# Reshaping an antibody interface against a DUF4440 protein

The target was a DUF4440 domain-containing protein: MDITAEHEVHHLHDKLQAWFRADVGADALDDLMAHFCADFSMVGIAGRRLDRNAVQALFAGGHGARPGLQISIEAVQAVDALSPLAVLRYREGHSLDGGRPTWRESLAVLRQEQGRWRWLALHEVPMA

The starting binder was an antibody Fv: VH: QVQLQESGAGLVKPSETLSLTCGVAGGSISGAYWSWIRQPPGKGLEWIGEIDSRGLPAYNPSLKSRVTISVDTSKSQFSLKLSSVTAADTAVYYCARRSFDLDTFERLFYWGQGTLVTVSS VL: DIQMTQSPSILSASVGDRVTITCRASQSINYGLAWYQQKPGKAPTLVIYDASNLHSGVPSRFSGTESGTEFTLTISSLQPDDFATYYCQQLYSLPLTFGQGTKLEIK

Co-folded model of the target and the binder:
Amino acid sequence: MDITAEHEVHHLHDKLQAWFRADVGADALDDLMAHFCADFSMVGIAGRRLDRNAVQALFAGGHGARPGLQISIEAVQAVDALSPLAVLRYREGHSLDGGRPTWRESLAVLRQEQGRWRWLALHEVPMA
Amino acid sequence: QVQLQESGAGLVKPSETLSLTCGVAGGSISGAYWSWIRQPPGKGLEWIGEIDSRGLPAYNPSLKSRVTISVDTSKSQFSLKLSSVTAADTAVYYCARRSFDLDTFERLFYWGQGTLVTVSS
Amino acid sequence: DIQMTQSPSILSASVGDRVTITCRASQSINYGLAWYQQKPGKAPTLVIYDASNLHSGVPSRFSGTESGTEFTLTISSLQPDDFATYYCQQLYSLPLTFGQGTKLEIK
């Protein structure tokens, strides 16, 4: 089944929220990592480049780290979408127990593989 | 700023259980991993394991069969039990807080002062 | 398990010298490395985190660099307070592991 790249942005972040809250067990890591291309890389808000293995290690080390985490995804907008690639912008907010959220702006490149959108690249910038 | 203080018996007999408690002050116990590290006199450092605020532990495989780490969030404490000790378990034991920053992925250890535990008959 | 191999084991140096201590990881650990200073009878104290970031309050003569799986702690002009044992630690994956230490001694 082919779902939109915009839906995949929301879907991954629902799973990330569940992961960091430990709403799912540690055995869900493989399912989470299936969202990423084998050649995935990102630059997070600290300006450090991470490949897929580094991201997996960070997720593994952070299971249950934020029991009250809420992730909000806003303003998802296709910059361009030409199969098999989609380039999207969105805002991502993190709040804990309903507190004041912190925000970042993201540019993501997704690639369609075997009928599924997977994450190829992600750059994040912190928002004031 | 987080303050950590180890407490427990400084002398343990062989074959018995080493038991330590770490008190946590000046910060939230949730959102971090609470660690034990040891250092035999004159030797290097060994990570024993850690636990999150909901009680999910991870242990060094070399010690896993003998180690239990527990957390009591109501008392802001976490603890170490090491069973069946020998003289090789004589060490300074440190408690520590391993941070995990979801925004920056920063990971830092904040160390307690350490307490010497001697295993001797 | 990720092994951290630290060299040298002992380093003799004089005040004012530039010294380097090296730590090699058995696999990629990205920037997941810390450097600690430990004085006799005291807990380790953080010097460098995330391979190259100077911890608050640490003098600017300390620096950390990385190249592949090799990490280096440099003290540009050694001061009397810097004679201590130094450890690296990987924080990339469990179990967390330390280098075996480098004792920095006065010549």
């Amino acid at each position: 089944m082919d779902i939109t790249a915009e839906h995949e942005v929301h879907h991954l972040h629902d799973k990330l929220q569940a992961w960091f809250r430990a709403d799912v067990g540690a055995d869900a890591l493989d399912d989470l990592m299936a969202h990423f291309c084998a050649d995935f890389s990102m630059v997070g808000i600290a300006g450090r480049r991470l490949d897929r293995n580094a991201v997996q290690a960070l997720f593994a080390g952070g299971h249950g780290a934020r029991p009250g985490l809420q992730i909000s995804i806003e303003a998802v907008q296709a910059v361009d979408a030409l199969s098999p690639l989609a380039v999207l912008r969105y805002r991502e907010g993190h709040s804990l127990d309903g507190g004041r959220p912190t925000w970042r702006e993201s540019l993501a490149v997704l690639r369609q593989e075997q009928g599924r959108w997977r994450w190829l690249a992600l750059h994040e910038v912190p928002m004031a | 700023q987080v303050q950590l203080q180890e407490s427990g018996a400084g002398l343990v007999k062989p074959s018995e259980t080493l038991s330590l408690t770490c008190g946590v002050a000046g910060g939230s116990i949730s959102g971090a991993y609470w660690s034990w590290i040891r250092q035999p006199p004159g030797k290097g450092l060994e990570w024993i394991g850690e636990i999150d605020s909901r009680g999910l532990p991870a242990y060094n495989p070399s010690l896993k069969s003998r180690v239990t780490i527990s957390v009591d969030t109501s008392k802001s404490q976490f603890s170490l039990k090491l069973s069946s000790v020998t003289a090789a378990d004589t060490a300074v034991y440190y408690c520590a807080r391993r941070s995990f920053d979801l925004d920056t992925f920063e990971r830092l250890f904040y160390w307690g002062q350490g307490t010497l535990v001697t295993v001797s008959s | 398990d990720i092994q951290m191999t630290q060299s040298p084991s002992i380093l003799s140096a004089s005040v004012g010298d530039r010294v380097t201590i090296t730590c090699r990881a058995s696999q990629s650990i990205n920037y997941g490395l810390a450097w600690y200073q430990q004085k006799p009878g005291k807990a380790p104290t953080l010097v460098i985190y995330d391979a190259s970031n100077l911890h608050s309050g640490v003098p600017s003569r300390f620096s950390g660099t990385e190249s592949g799986t090799e990490f280096t702690l440099t003290i540009s002009s050694l001061q009397p307070d810097d004679f201590a044992t130094y450890y690296c630690q990987q924080l990339y994956s469990l179990p967390l592991t330390f280098g075996q230490g480098t004792k920095l001694e006065i010549k």

The site combined helical residues, including Phe20 and much of Asn53 to Gly62, with strand residues such as Met42, Arg48 and Leu50, and a loop from His63 to Pro67. Target residues carry no prefix here, while H: and L: mark the antibody's heavy and light chains, each numbered sequentially.

All structures and effects on binding were computed, so they are plausible guesses rather than measurements. Each round made substitutions in the best design so far, called the reference.

## Round 1: H:Ser53 and L:Asn30

Proline went in place of H:Ser53, which had no steady target contact, and tyrosine in place of L:Asn30, which rested against Ala54. The modelled interface improved, and this design became the reference.

H:Pro53 lay against Ala65 and Pro67, while L:Tyr30 met Asn53 and hydrogen-bonded to Gln56. Either ring may have helped by covering more surface, even though H:Tyr33 lost hydrogen bonds to the target backbone.

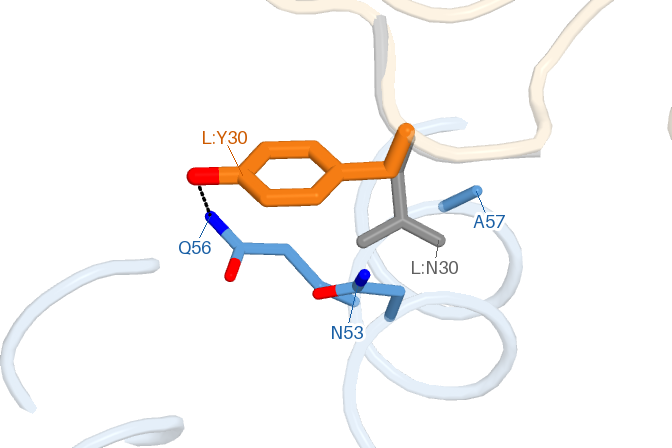
Tyrosine (orange) in place of L:Asn30 (gray) is shown beside target Asn53, Gln56 and Ala57 (blue), with the old binder laid onto the new pose. Throughout, dashed lines are the polar contacts of just the one model drawn; the discussion ignores those that don't recur across predictions.

## Round 2: H:Phe100 and L:Tyr30

This round put leucine in place of H:Phe100 and arginine in place of L:Tyr30. The phenylalanine had nestled among Phe20, Leu58, Gly61, Gly62 and Ala65, and the tyrosine against Asn53 and Gln56. The pair was computed to be strongly unfavorable and was dropped.

No reliable pose emerged. Losing either aromatic ring could have been responsible.

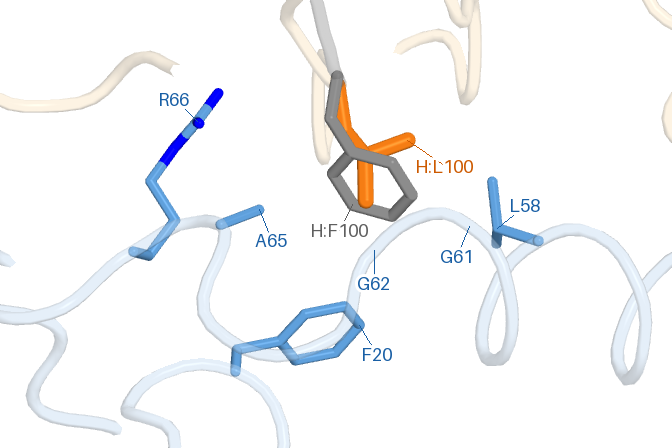
Leucine in place of H:Phe100 is shown with Phe20, Leu58, Ala65 and Arg66.

## Round 3: H:Phe100

Glutamine was tried in place of H:Phe100, whose ring occupied the largely nonpolar patch around Phe20 and Leu58. The modelled interface deteriorated sharply, and the reference stood.

The antibody could no longer be placed with confidence. A flexible, polar amide probably could not replace the broad hydrophobic face of the ring.

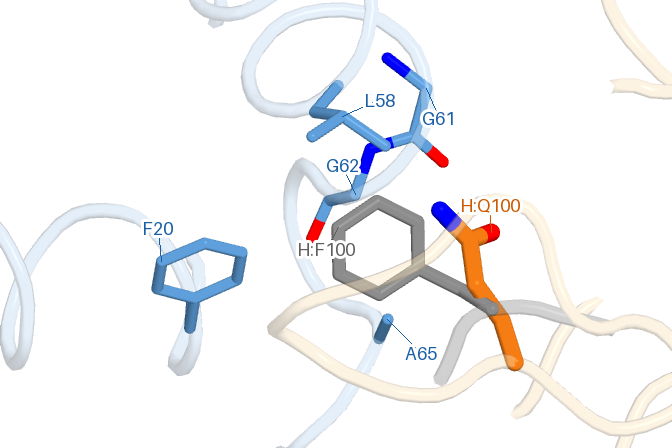
Glutamine in place of H:Phe100 appears among Phe20, Leu58, Gly61, Gly62 and Ala65.

## Round 4: H:Pro53 and H:Phe105

Serine returned in place of H:Pro53, which had touched Ala65 and Pro67, alongside leucine in place of H:Phe105, which had touched Met42, Arg48, Leu50 and Leu58. Together they were computed to be highly unfavorable, so neither was kept.

The pose was too uncertain to read. Trimming nonpolar contact in two places at once may have left too little to position the heavy chain.

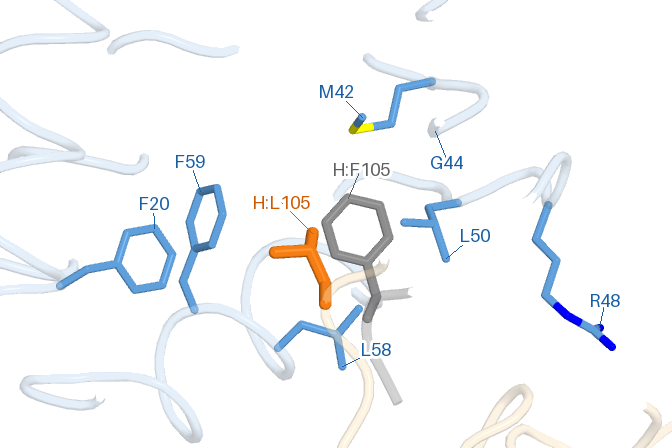
Leucine in place of H:Phe105 is drawn with Met42, Arg48, Leu50 and Leu58.

## Round 5: L:Tyr30

Histidine went in place of L:Tyr30, the neighbor of Asn53 and Gln56. The modelled interface was about as good as before, and tyrosine stayed.

L:His30 lay against both residues and hydrogen-bonded to each, suggesting that another polar ring could do the same job.

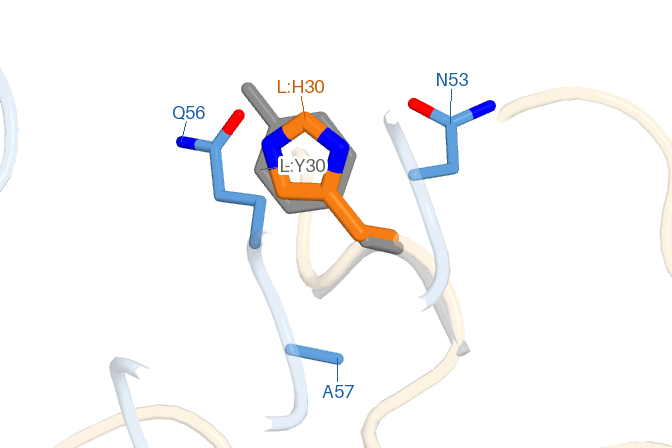
Histidine in place of L:Tyr30 appears beside Asn53, Gln56 and Ala57.

## Round 6: L:Tyr30 and L:Tyr31

The substitutions were asparagine in place of L:Tyr30 and arginine in place of L:Tyr31. The first tyrosine had contacted Asn53 and Gln56; the second had hydrogen-bonded to Asp51 and touched Asn53 and Ala54. The modelled interface deteriorated greatly, leaving the reference unchanged.

Without a dependable pose, contacts could not show which substitution was responsible.

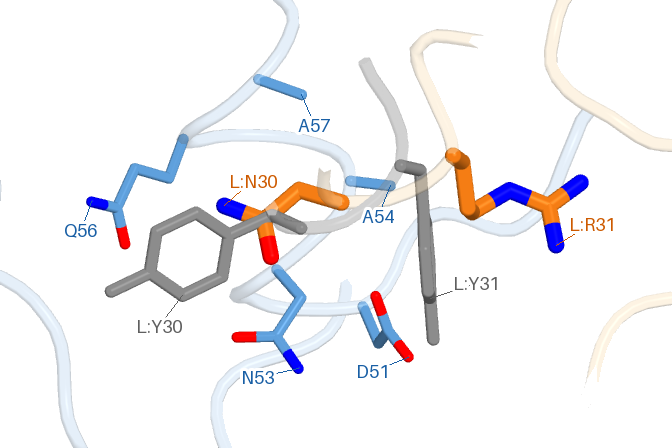
Asparagine in place of L:Tyr30 and arginine in place of L:Tyr31 are shown with Asp51, Asn53, Ala54 and Gln56.

## Round 7: L:Tyr31

Arginine alone went in place of L:Tyr31, which had lain against Asp51, Asn53 and Ala54. This was computed to be favorable and gave a new reference.

L:Arg31 touched Asn53 and Ala54 but formed no salt bridge with Asp51, so its contacts did not explain the gain. Because round 6 differed only in also carrying L:Asn30, that small side chain appeared costly, at least beside this arginine.

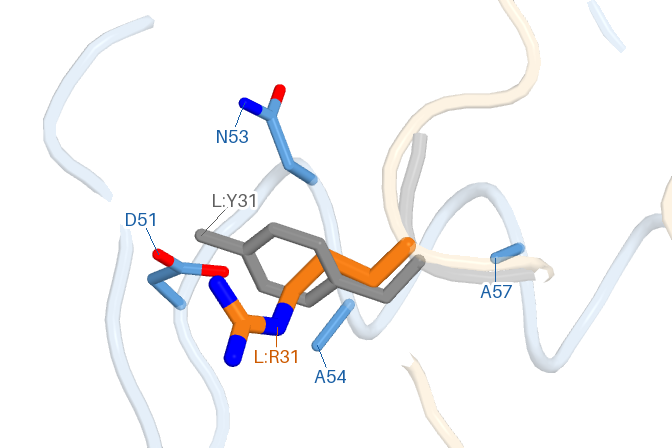
Arginine in place of L:Tyr31 is drawn near Asp51, Asn53, Ala54 and Ala57.

## Round 8: H:Tyr33

Next came tryptophan in place of H:Tyr33, which leaned on Ala65. The substitution was computed to be roughly neutral and was not retained.

H:Trp33 also leaned on Ala65, the larger ring apparently finding nothing more to hold.

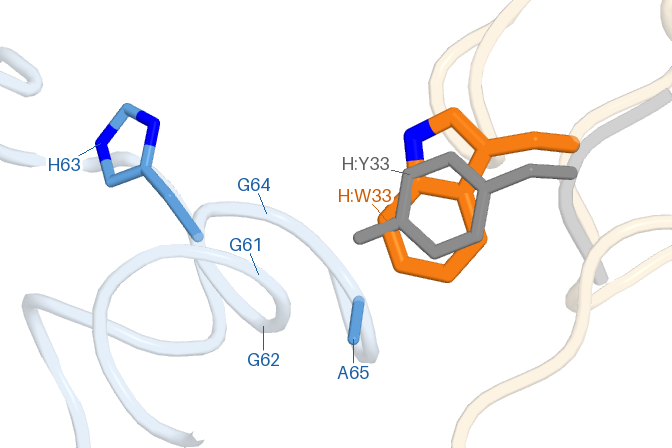
Tryptophan in place of H:Tyr33 is shown along Gly61 to Ala65.

## Round 9: H:Phe105 and H:Arg107

Leucine in place of H:Phe105 was paired with phenylalanine in place of H:Arg107. The old ring had contacted Met42, Gly44, Arg48, Leu50 and Leu58, while the arginine had hydrogen-bonded to the Ala57 backbone. The modelled interface deteriorated, and both were discarded.

H:Leu105 kept Met42, Leu50 and a backbone hydrogen bond to Arg48, but no longer reached Gly44 or Leu58. H:Phe107 met Leu58 and Gly61 without replacing arginine's hydrogen bond. Either loss might have mattered.

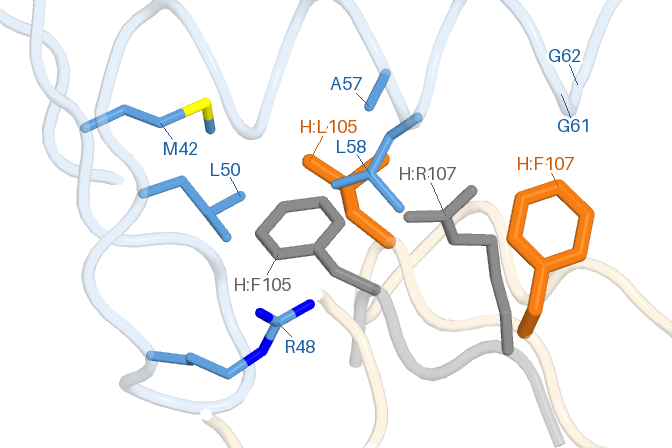
Leucine in place of H:Phe105 and phenylalanine in place of H:Arg107 appear with Met42, Leu50, Ala57, Leu58 and Gly61.

## Round 10: H:Phe105 and L:Gly32

Leucine again went in place of H:Phe105, on the patch around Met42 and Leu50, now with valine in place of L:Gly32, which only grazed Ala57. The combination was computed to be unfavorable, and the reference held.

L:Val32 reached Ala57, Ala60 and Gly61. H:Leu105 retained Leu58 this time but again missed Gly44. Every design with this leucine had fared worse, suggesting that the patch preferred a broad ring, although the substitution was never tested alone.

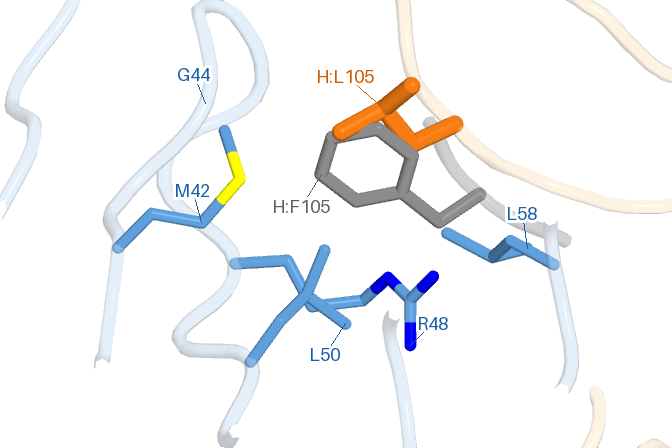
Leucine in place of H:Phe105 is shown among Met42, Gly44, Arg48, Leu50 and Leu58.

## Round 11: H:Gly31 and L:Ile29

Aspartate went in place of H:Gly31 and leucine in place of L:Ile29. The old residues had merely brushed Arg66 and Ala57, respectively. The modelled interface deteriorated severely, and neither carried forward.

No trustworthy pose remained, and such faint contacts did not explain the result. Either substitution might have disturbed the shape of its loop.

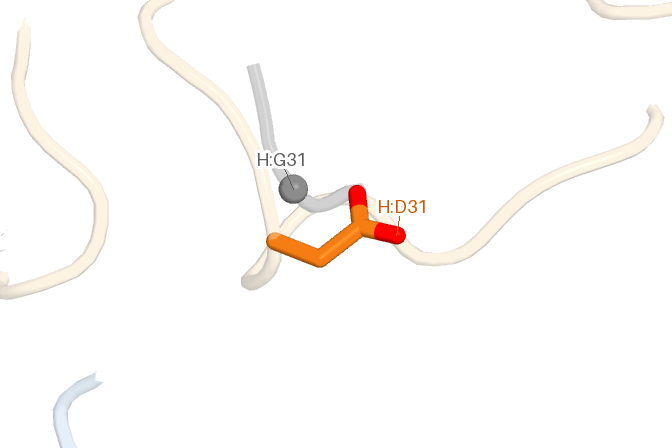
Aspartate in place of H:Gly31 is shown, with no target residue close enough to draw.

## Round 12: L:Arg31

Glutamine was put in place of L:Arg31, which sat against Asn53 and Ala54. The modelled interface held about level, so arginine remained.

L:Gln31 kept both neighbors and added hydrogen bonds to Asp51 and the Ala54 backbone. A positive charge therefore seemed unnecessary here.

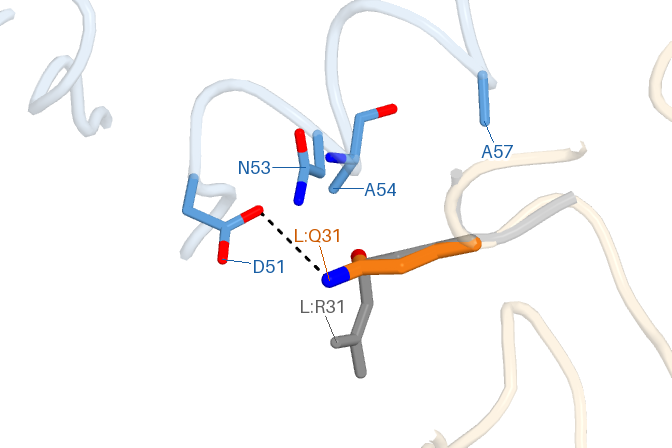
Glutamine in place of L:Arg31 appears beside Asp51, Asn53, Ala54 and Ala57.

## Round 13: H:Tyr33 and L:Arg31

This round combined alanine in place of H:Tyr33, which touched Ala65, with lysine in place of L:Arg31, which touched Asn53 and Ala54. The result was computed to be very unfavorable and was set aside.

The pose became uncertain. Since L:31 had accepted quite different side chains, losing the ring at H:33 seemed the likelier cause, though lysine could not be cleared.

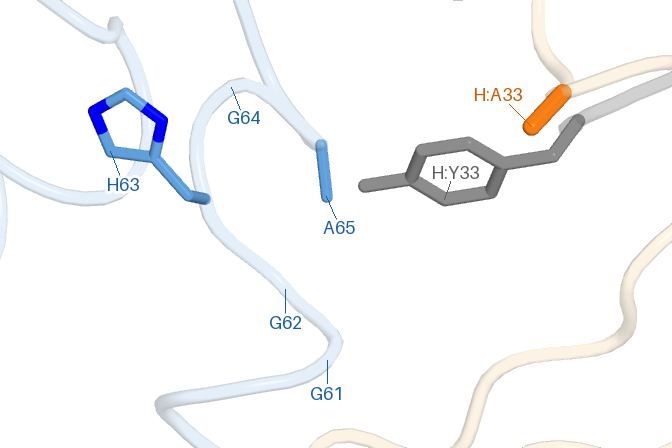
Alanine in place of H:Tyr33 is shown near Gly61 to Ala65, with the variant laid onto the earlier design's pose.

## Round 14: H:Tyr33, H:Trp34 and L:Gly32

Tryptophan went in place of H:Tyr33, serine in place of H:Trp34, and valine in place of L:Gly32. The tyrosine had rested on Ala65, H:Trp34 had made no lasting target contact, and the glycine had skimmed Ala57. The modelled interface improved, and all three entered the reference.

H:Trp33 stayed on Ala65, H:Ser34 made no steady contact, and L:Val32 covered Ala60 and Gly61. H:Arg107 also gained a hydrogen bond to the Gly61 backbone. Valine may have filled a gap while serine let the heavy chain adjust, but no single substitution could be credited.

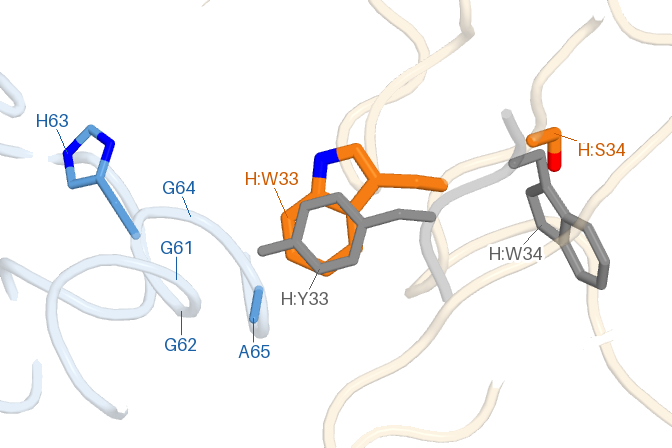
Tryptophan in place of H:Tyr33 and serine in place of H:Trp34 are drawn with Gly61 to Ala65.

## The resulting design

The best design came from round 14 and carried H:Trp33, H:Ser34, H:Pro53, L:Tyr30, L:Arg31 and L:Val32. Its interface was confidently modelled and computed to be far more favorable than the starting one.

Its sequence was: VH: QVQLQESGAGLVKPSETLSLTCGVAGGSISGAWSSWIRQPPGKGLEWIGEIDPRGLPAYNPSLKSRVTISVDTSKSQFSLKLSSVTAADTAVYYCARRSFDLDTFERLFYWGQGTLVTVSS VL: DIQMTQSPSILSASVGDRVTITCRASQSIYRVLAWYQQKPGKAPTLVIYDASNLHSGVPSRFSGTESGTEFTLTISSLQPDDFATYYCQQLYSLPLTFGQGTKLEIK

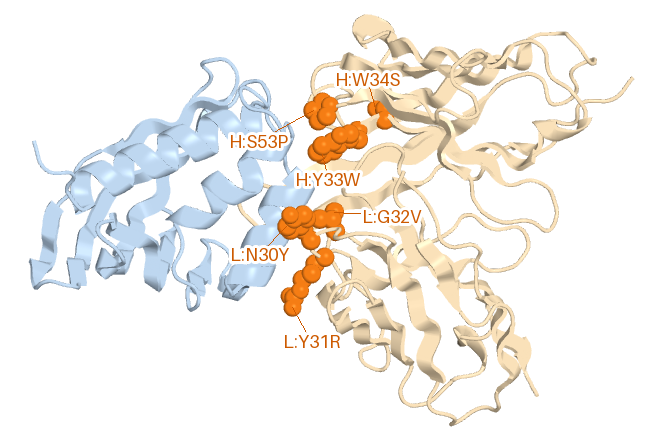
The whole final complex shows the target in pale blue, the binder in pale orange, and side chains that differ from the start as orange spheres.

## What this target wanted

The predictions favored two aromatic anchors: H:Phe100 against Phe20, Leu58 and Ala65, and, on less direct evidence, H:Phe105 against Met42, Gly44, Leu50 and Leu58. Around them, H:Arg107 hydrogen-bonded to the helix backbone, and H:Asp103, which was never varied, formed a salt bridge with Arg104.

At the edges, they favored a polar ring, tyrosine or histidine, at L:30 and arginine or glutamine at L:31. Tyrosine and tryptophan both suited H:33, while H:Pro53, H:Ser34 and L:Val32 were supported only as parts of combinations.

The predictions argued against glutamine at H:100 and asparagine at L:30, and more tentatively against leucine at either anchor, alanine at H:33, or pairing H:Asp31 with L:Leu29. Extra hydrogen bonds alone did not improve predicted binding.